# Side-chain requirements of a nanobody against a Crenobacter peptidase C39 protein

The target was a peptidase C39 domain-containing protein from Crenobacter, and the sequence used may represent a single domain of it.

Target sequence: MTGLNSSYNVTMTTFKERAFKNTIRQKYDFSCGAAALATLLTHHYEYPIKEETIFEAMFREGDQEKIKKYGFSMADMRKFLEGRGIPANGYDIGLDKLAEIGVPAIVLISTNGYNHFVVITGISKDKVLVSDSAIGVKSYDRTQFENMWGKVVFLITARADLGEKYFNRDDYWKIVEKAPLDTATTNAALSNWRILMRGPNDF

Starting nanobody (VHH): QLQLVESGGGLVQAGGSMRLSCAASRNIDFFHMGWHRQAPGKQRELVAKILRSIGFYADSVKGRFTISRDNTKNTVYLQMNSLKVEDTAVYYCAALDLLDDRSYWGQGTQVTVSS

Folding the sequences together gives this model.
Amino acid sequence: MTGLNSSYNVTMTTFKERAFKNTIRQKYDFSCGAAALATLLTHHYEYPIKEETIFEAMFREGDQEKIKKYGFSMADMRKFLEGRGIPANGYDIGLDKLAEIGVPAIVLISTNGYNHFVVITGISKDKVLVSDSAIGVKSYDRTQFENMWGKVVFLITARADLGEKYFNRDDYWKIVEKAPLDTATTNAALSNWRILMRGPNDF
Amino acid sequence: QLQLVESGGGLVQAGGSMRLSCAASRNIDFFHMGWHRQAPGKQRELVAKILRSIGFYADSVKGRFTISRDNTKNTVYLQMNSLKVEDTAVYYCAALDLLDDRSYWGQGTQVTVSS
Repeated sequence: MTGLNSSYNVTMTTFKERAFKNTIRQKYDFSCGAAALATLLTHHYEYPIKEETIFEAMFREGDQEKIKKYGFSMADMRKFLEGRGIPANGYDIGLDKLAEIGVPAIVLISTNGYNHFVVITGISKDKVLVSDSAIGVKSYDRTQFENMWGKVVFLITARADLGEKYFNRDDYWKIVEKAPLDTATTNAALSNWRILMRGPNDF
Repeated sequence: QLQLVESGGGLVQAGGSMRLSCAASRNIDFFHMGWHRQAPGKQRELVAKILRSIGFYADSVKGRFTISRDNTKNTVYLQMNSLKVEDTAVYYCAALDLLDDRSYWGQGTQVTVSS
């Protein structure tokens, strides 16, 4: 267990650093909404911002008693973003439609009675890639994910060029997957799949 | 609501080129955009569609037509090269809202290819 302590410690730090490379770690139990929004803006929309800045603004501008008891809401996130000229909203859509849109989204998931905001950062035909402010990057089987998710997504509805650029990237999948890259969905393959999801007369 | 206005149609000689434009009344980032055409006596058919930067083309126009979009101008283009008499039709811009599946259509612009 304690053989090469210095080498072992560097390896463990590297694994932890990789797990949170593109994920903001939350600082408070009720701040996962602020951390998820910081991750979305910083890593997927080229808008660097600290979780603390978002937390303080949403907490100051929202119902503080409700936030302390239930955490931040998607309404709190929308109000914060619209106050900065960033259009965003929640939508009741499924994973196939989100994959067709092809941008990152904040969703609320429930596991073992724990409700938590996470960022969907990639979707393949059988897996969903998630940035979780509590545990870092994780992938789920699509069926497993759909059992813990209420099919509401929170999206920034502008700058889809940035959202697409920072969605489903090969280096995101490498964090959680050890399979060769040729077995993962690339952005080019996903783009072709998305444009073909609709027939020629579906307009 | 989304309004689509086509422009750029007219008369062109076979073998010539023409560029159609479709101006949208608002941001089209989350819209699947397309061009359809309807020749006299025929059903409306897809010509090309684009999602972000990835285009798809009907077999009859591959290699001759190019769809593109400029989201900063809320505009979609159809560059038509090596035009044939068979390309004569009313060309319609179409948009599908990916968030709610609502469709929107322009009024159309006439393209006439003469021999």

Residues are numbered sequentially along each chain, not by an antibody scheme. The site on the target included a helix bearing Lys97, Glu100 and Ile101, the following loop residues Gly102 and Val103, and another helix bearing Ala160 and Glu164. Tyr91 and Leu155 lay on strands, and the starting nanobody also reached the target's C-terminal segment, from Ser191 to Phe203.

All structures and binding outcomes were computational predictions, not experimental measurements. Each round mutated the best design so far, called the parent, and was compared with it.

## CDR2 and CDR3 at the margins of the site

Round 1 introduced Phe56Asp in CDR2, where the phenylalanine had rested against target Leu196. The variant ranked higher and became the parent. Asp56 lay against target Ile195, binder His32 gained a hydrogen bond to target Glu100, and binder Asp29 lost its hydrogen bonds to the target backbone. The benefit may have come from this wider resettling of the interface.

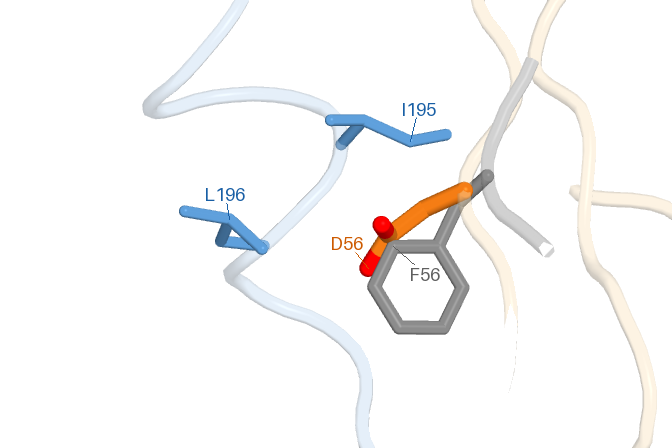
Phe56Asp beside target Ile195 and Leu196, with the old side chain in gray, the new one in orange and target residues in blue. Dashes in these pictures mark polar contacts in a single prediction; the text follows the consensus of the predictions, so the two can differ.

In round 2, Asp100Arg reversed the charge of a CDR3 residue that had no consistent contact with the target. It was predicted to bind better and was carried forward. The arginine only grazed target Tyr91, while binder Leu98 gained contact with target Lys97 and binder Asp101 lost its salt bridge to target Arg198. These contacts did not clearly explain the improvement.

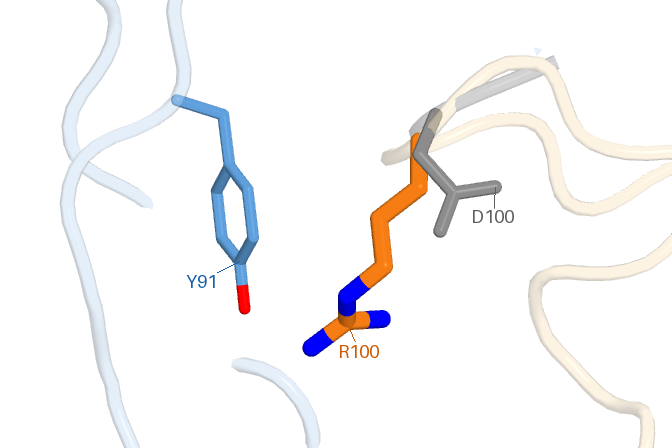
Asp100Arg near target Tyr91.

Leu51Ser, in round 3, shortened a CDR2 side chain that lay against target Glu100 in the parent. The design ranked far lower. Ser51 touched target Ile195 instead, and the hydrogen bond from binder His32 to target Glu100 disappeared. Leucine's nonpolar bulk probably supported the packing around that glutamate in a way that a small hydroxyl group could not.

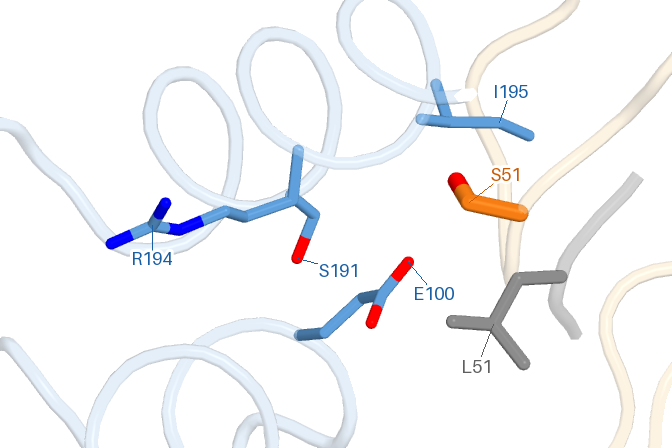
Leu51Ser with target Glu100, Ser191, Arg194 and Ile195.

## CDR1 and CDR3 against the helices and strands

Round 4 tested Asp29Arg in CDR1, where the aspartate had contacted target Ala160. This mutation was expected to hurt greatly. The nanobody could no longer be placed reliably on the target, so no particular contact could be blamed.

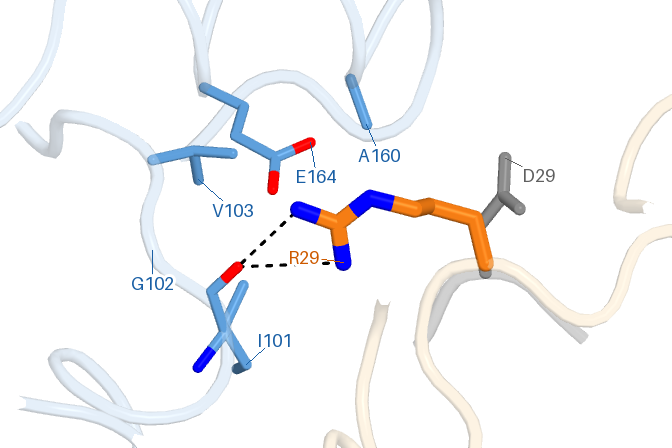
Asp29Arg with target Ile101, Gly102, Val103, Ala160 and Glu164.

Round 5 made Leu99Val at a CDR3 position that sat against target Tyr91 and Leu155. Predicted binding was much worse. Valine kept the contact with Tyr91 but not with Leu155, and neighbouring binder Leu98 parted from target Lys97. Being shorter and branched closer to the backbone, valine was probably unable to span this hydrophobic patch.

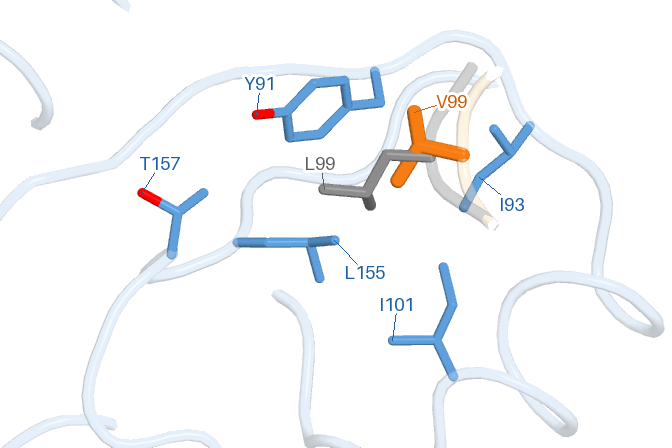
Leu99Val among target Tyr91, Ile93, Ile101, Leu155 and Thr157.

Round 6 combined Ile54Leu in CDR2 with Leu98Arg in CDR3. Ile54 had touched target Ile195, and Leu98 had lain across target Lys97, Glu100 and Ile101. The pair was far inferior by the score. Leu54 shifted to target Leu196, while Arg98 kept contact with target Ile101 and made a backbone hydrogen bond to target Lys97. Binder positions 32, 51 and 98 all lost interactions with target Glu100, which may explain the decline, although the two mutations could not be judged separately.

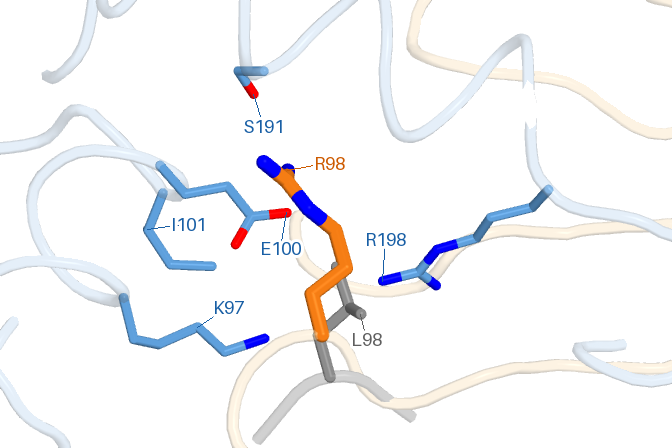
Leu98Arg with target Lys97, Glu100, Ile101, Ser191 and Arg198.

## CDR3 near Lys97 and the target's C-terminal segment

Asp101Trp, in round 7, replaced the CDR3 aspartate that formed a salt bridge with target Lys97. The variant ranked far below the parent. Tryptophan lay against target Lys97 and Pro200, and binder His32, Leu46 and Lys49 lost contacts with the C-terminal segment. Aromatic packing was apparently a poor exchange for a charge pair.

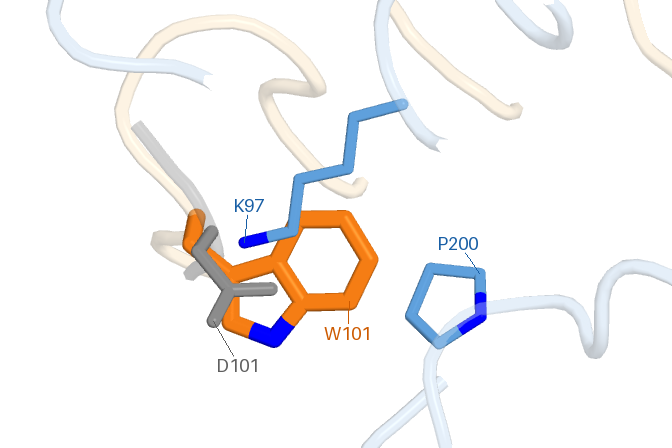
Asp101Trp with target Lys97 and Pro200.

In round 8, Ala94Leu enlarged a CDR3 residue that had only brushed target Phe203. It was predicted to bind worse. Leucine found no lasting partner on the target, and binder contacts with target Arg198 and Pro200 were again lost. The added volume may have disturbed nearby side chains without filling any useful space.

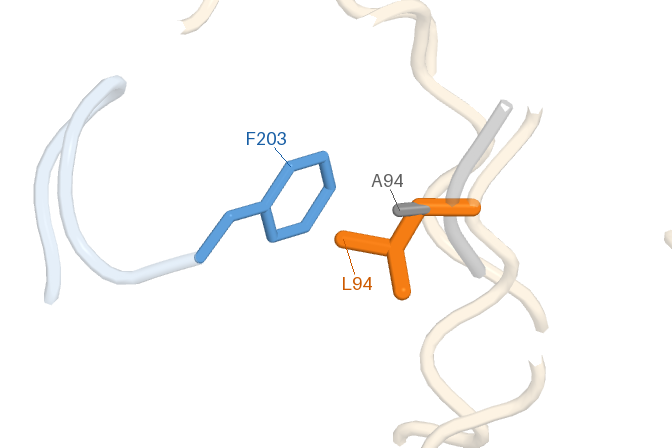
Ala94Leu near target Phe203.

## CDR1 facing Glu100 and Glu164

Round 9 paired Asp29Arg with His32Arg. In the parent, Asp29 touched target Ala160, while His32 hydrogen-bonded to target Glu100 and contacted target Arg198 and Phe203. The double mutant was superior by the score and became the parent.

Arg29 stayed against target Ala160, formed a salt bridge with target Glu164 and hydrogen-bonded to the backbone of target Ile101. Arg32 formed a salt bridge with target Glu100, and binder Leu99 gained contact with target Ile101, while contacts with the C-terminal segment fell away. Long, positive side chains plausibly suited the acidic residues on the two helices. Since Asp29Arg alone had ranked far lower, its value appeared to depend on Arg32, but His32Arg was never tested by itself.

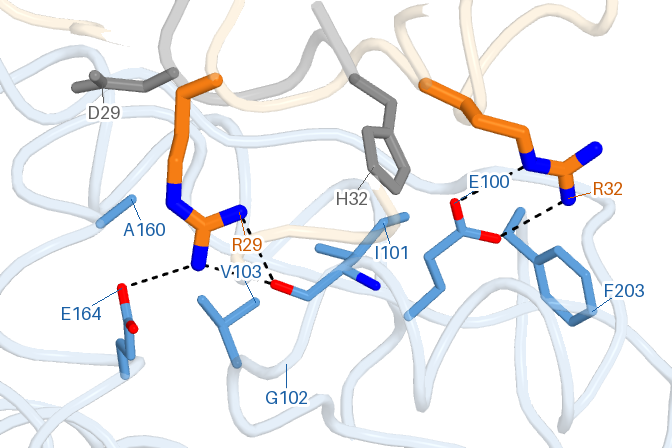
Asp29Arg and His32Arg with target Glu100, Ile101, Ala160, Glu164 and Phe203.

Round 10 applied Arg29Phe to the arginine that now engaged target Ile101, Ala160 and Glu164. The result ranked far lower. The ring settled against target Val103, Ala160 and Glu164, but it could supply neither the salt bridge nor the hydrogen bond, and binder Leu99 lost touch with target Leu155. In this parent, position 29 seemed to need polar interactions as well as size.

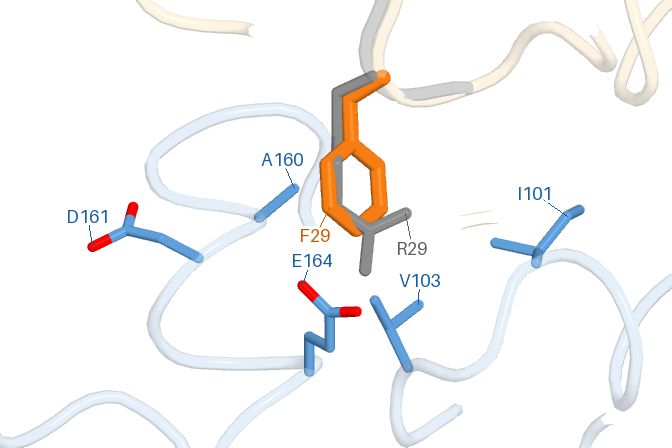
Arg29Phe with target Ile101, Val103, Ala160 and Glu164, the parent overlaid on the new pose.

## CDR2 and CDR3 along the helices

Round 11 brought together Arg52His and Leu98Asn. Arg52, in CDR2, had formed a salt bridge with target Glu164 and a hydrogen bond to the backbone of target Gly102, and Leu98 had covered target Lys97, Glu100 and Ile101. The variant was predicted to bind far worse, and its position on the target was uncertain. Histidine is shorter than arginine and mostly neutral, whereas asparagine lacks leucine's nonpolar surface, so either change could have been responsible.

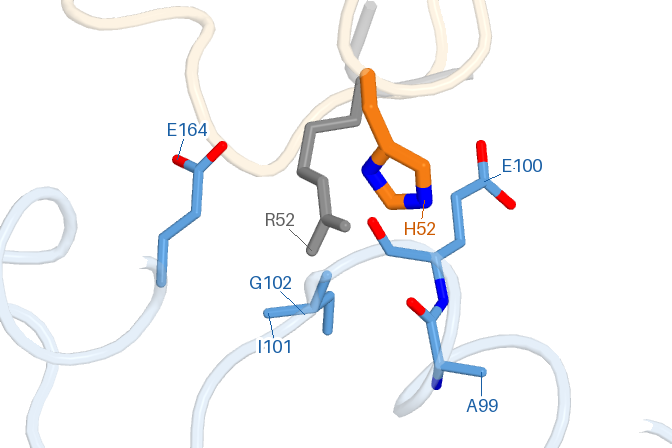
Arg52His overlaid on the parent's pose, with target Glu100, Ile101, Gly102 and Glu164.

In round 12, Leu98Val and Asp101Gln altered two CDR3 residues that met target Lys97, the first by packing and the second through a salt bridge. Together they were expected to hurt severely. No dependable binding geometry emerged. A shorter hydrophobic side chain and the loss of a negative charge may both have loosened the modelled hold on this helix.

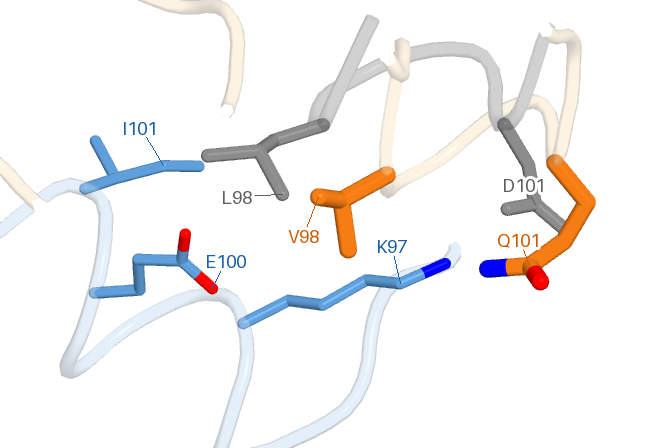
Leu98Val and Asp101Gln overlaid on the parent's pose, with target Lys97, Glu100 and Ile101.

Arg52Tyr and Leu99Ile followed in round 13. The arginine had engaged target Gly102 and Glu164, and the leucine had nestled against target Tyr91, Ile101 and Leu155. By the score, this design was greatly inferior. Its modelled complex was too uncertain for contacts to be read. Tyrosine removed a positive charge and isoleucine moved a branch point, but their separate effects remained unknown.

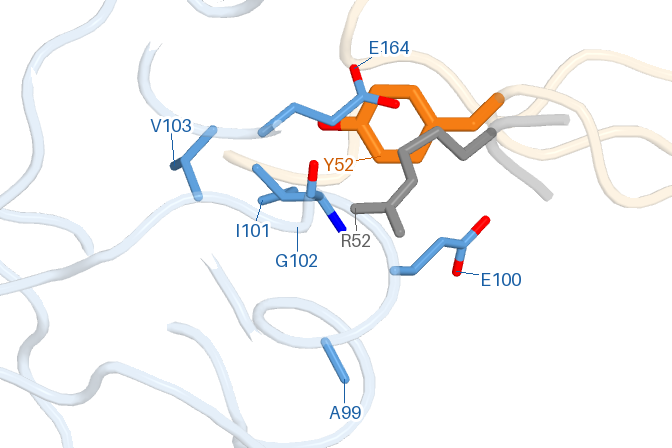
Arg52Tyr overlaid on the parent's pose, with target Ile101, Gly102, Val103 and Glu164.

Round 14 made the single mutation Arg52Lys, retaining the positive charge that faced target Glu164 and the backbone of target Gly102. The variant ranked far lower. Lysine made only glancing contact with target Glu100, Ile101, Gly102 and Glu164, with neither the salt bridge nor the hydrogen bond. Charge alone thus seemed insufficient, probably because arginine's longer reach and broad guanidinium group let it engage a carboxylate and a backbone carbonyl at once.

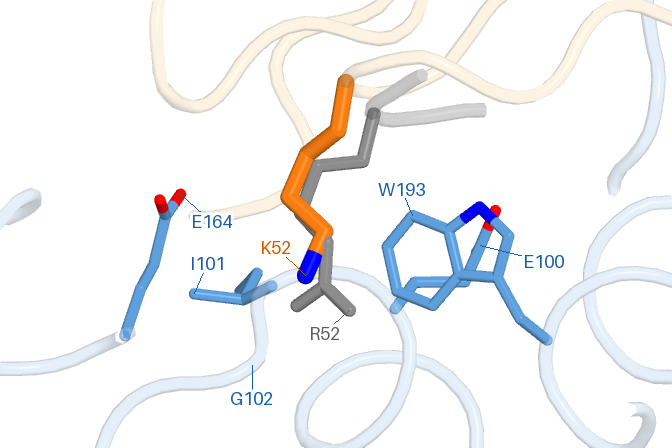
Arg52Lys with target Glu100, Ile101, Gly102, Glu164 and Trp193, the parent overlaid on the new pose.

In round 15, Asp101Val put a branched, nonpolar side chain in place of the salt-bridge partner of target Lys97. Binding was predicted to be much worse, and the nanobody had no well-defined placement. Loss of the charge pair was a likely cause, although valine's branching might also have strained the loop.

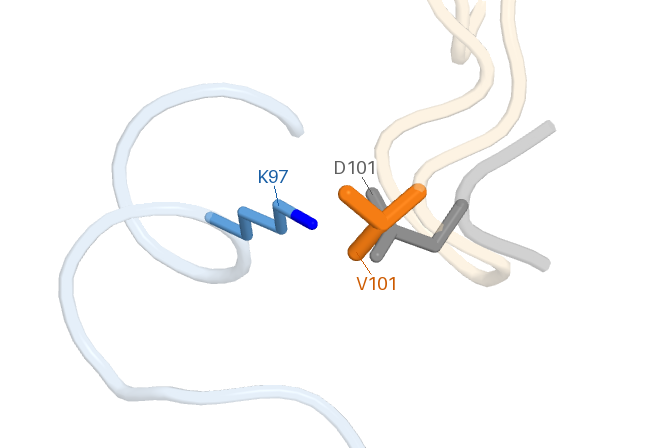
Asp101Val overlaid on the parent's pose beside target Lys97.

Asp101Ala, in round 16, trimmed the same partner of target Lys97 to a methyl group. It too ranked far lower and gave no trustworthy complex. Small, branched and aromatic replacements had now all fared poorly, which pointed to the missing carboxylate more than to size or shape.

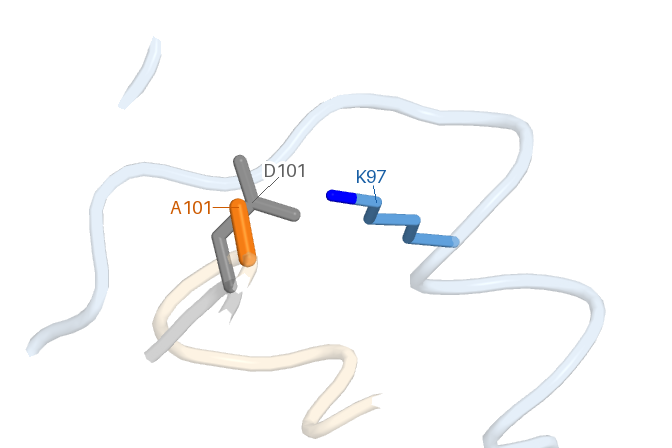
Asp101Ala overlaid on the parent's pose beside target Lys97.

## The leucines facing Glu100 and Tyr91

Round 17 examined Leu51His, at the CDR2 residue resting on target Glu100. The mutation was expected to hurt. Histidine kept that contact and added others with target Trp193, Leu196 and Met197, so the contacts alone did not account for the decline. Taken with the serine variant, the result suggested a preference for a nonpolar side chain here.

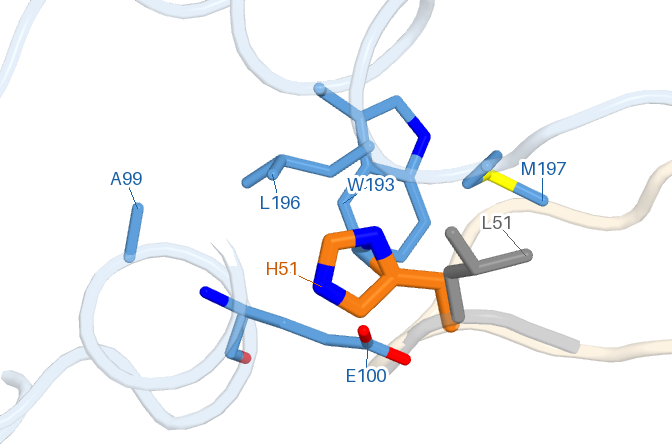
Leu51His with target Glu100, Trp193, Leu196 and Met197, the parent overlaid on the new pose.

Round 18 repeated Leu99Val in the parent carrying both CDR1 arginines, where the leucine touched target Tyr91, Ile101 and Leu155. The variant was again predicted to bind far worse, and this time its orientation on the target was unresolved. The CDR1 salt bridges apparently could not compensate for a shorter side chain at this patch.

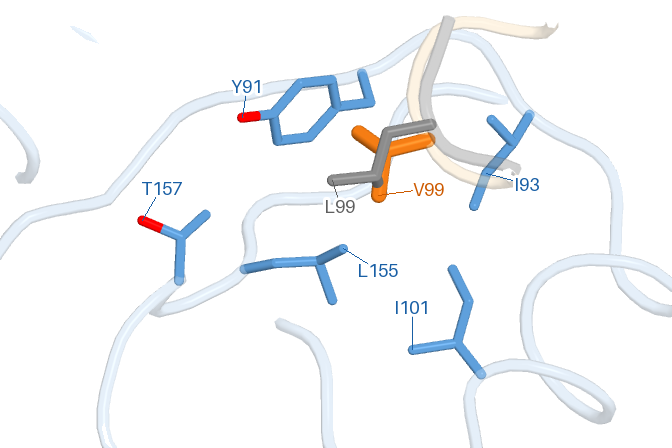
Leu99Val with target Tyr91, Ile93, Ile101, Leu155 and Thr157.

## The interface as a whole

The best design overall was that of round 9, which carried Asp29Arg, His32Arg, Phe56Asp and Asp100Arg. It ranked far higher than the starting nanobody, and its interface was predicted with confidence.

Best design: QLQLVESGGGLVQAGGSMRLSCAASRNIRFFRMGWHRQAPGKQRELVAKILRSIGDYADSVKGRFTISRDNTKNTVYLQMNSLKVEDTAVYYCAALDLLRDRSYWGQGTQVTVSS

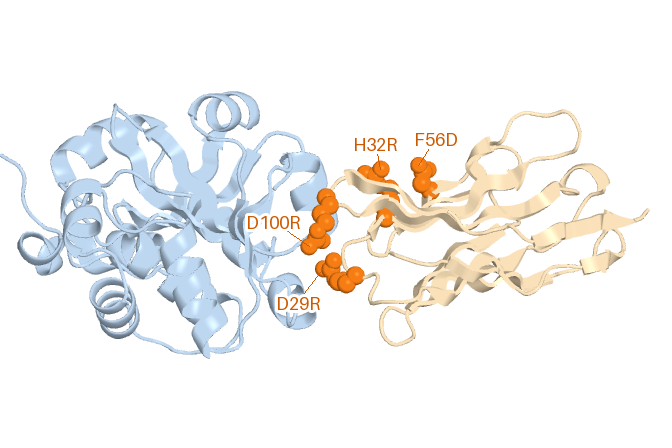
The whole complex, with the target in pale blue, the nanobody in pale orange and the side chains that differ from the start as orange spheres.

The predictions favored a binder that matched the charges on the target's two helices. Arginines at binder positions 29 and 52 met target Glu164 and the backbone of target Ile101 and Gly102, an arginine at 32 met target Glu100, and an aspartate at 101 met target Lys97. Arg29 was favored only in the company of Arg32.

Nonpolar side chains completed the modelled interface. Binder Leu99 spanned target Tyr91, Ile101 and Leu155, and binder Leu51 lay on target Glu100. Binder Leu98 covered the Lys97 helix but was only mutated alongside other residues, and binder Phe30, against target Ile101, Thr157 and Ala160, was never varied. Binder Asp56 and Arg100 were favored when introduced, though neither held a steady contact in the best design.

The predictions disfavored removing the charge at binder position 101, replacing Arg29 with phenylalanine or Arg52 even with lysine, shortening Leu99, making Leu51 polar and enlarging Ala94. Contact with the target's C-terminal segment appeared dispensable, and the preferred design relied on complementary charges and well-fitted leucines around the helices.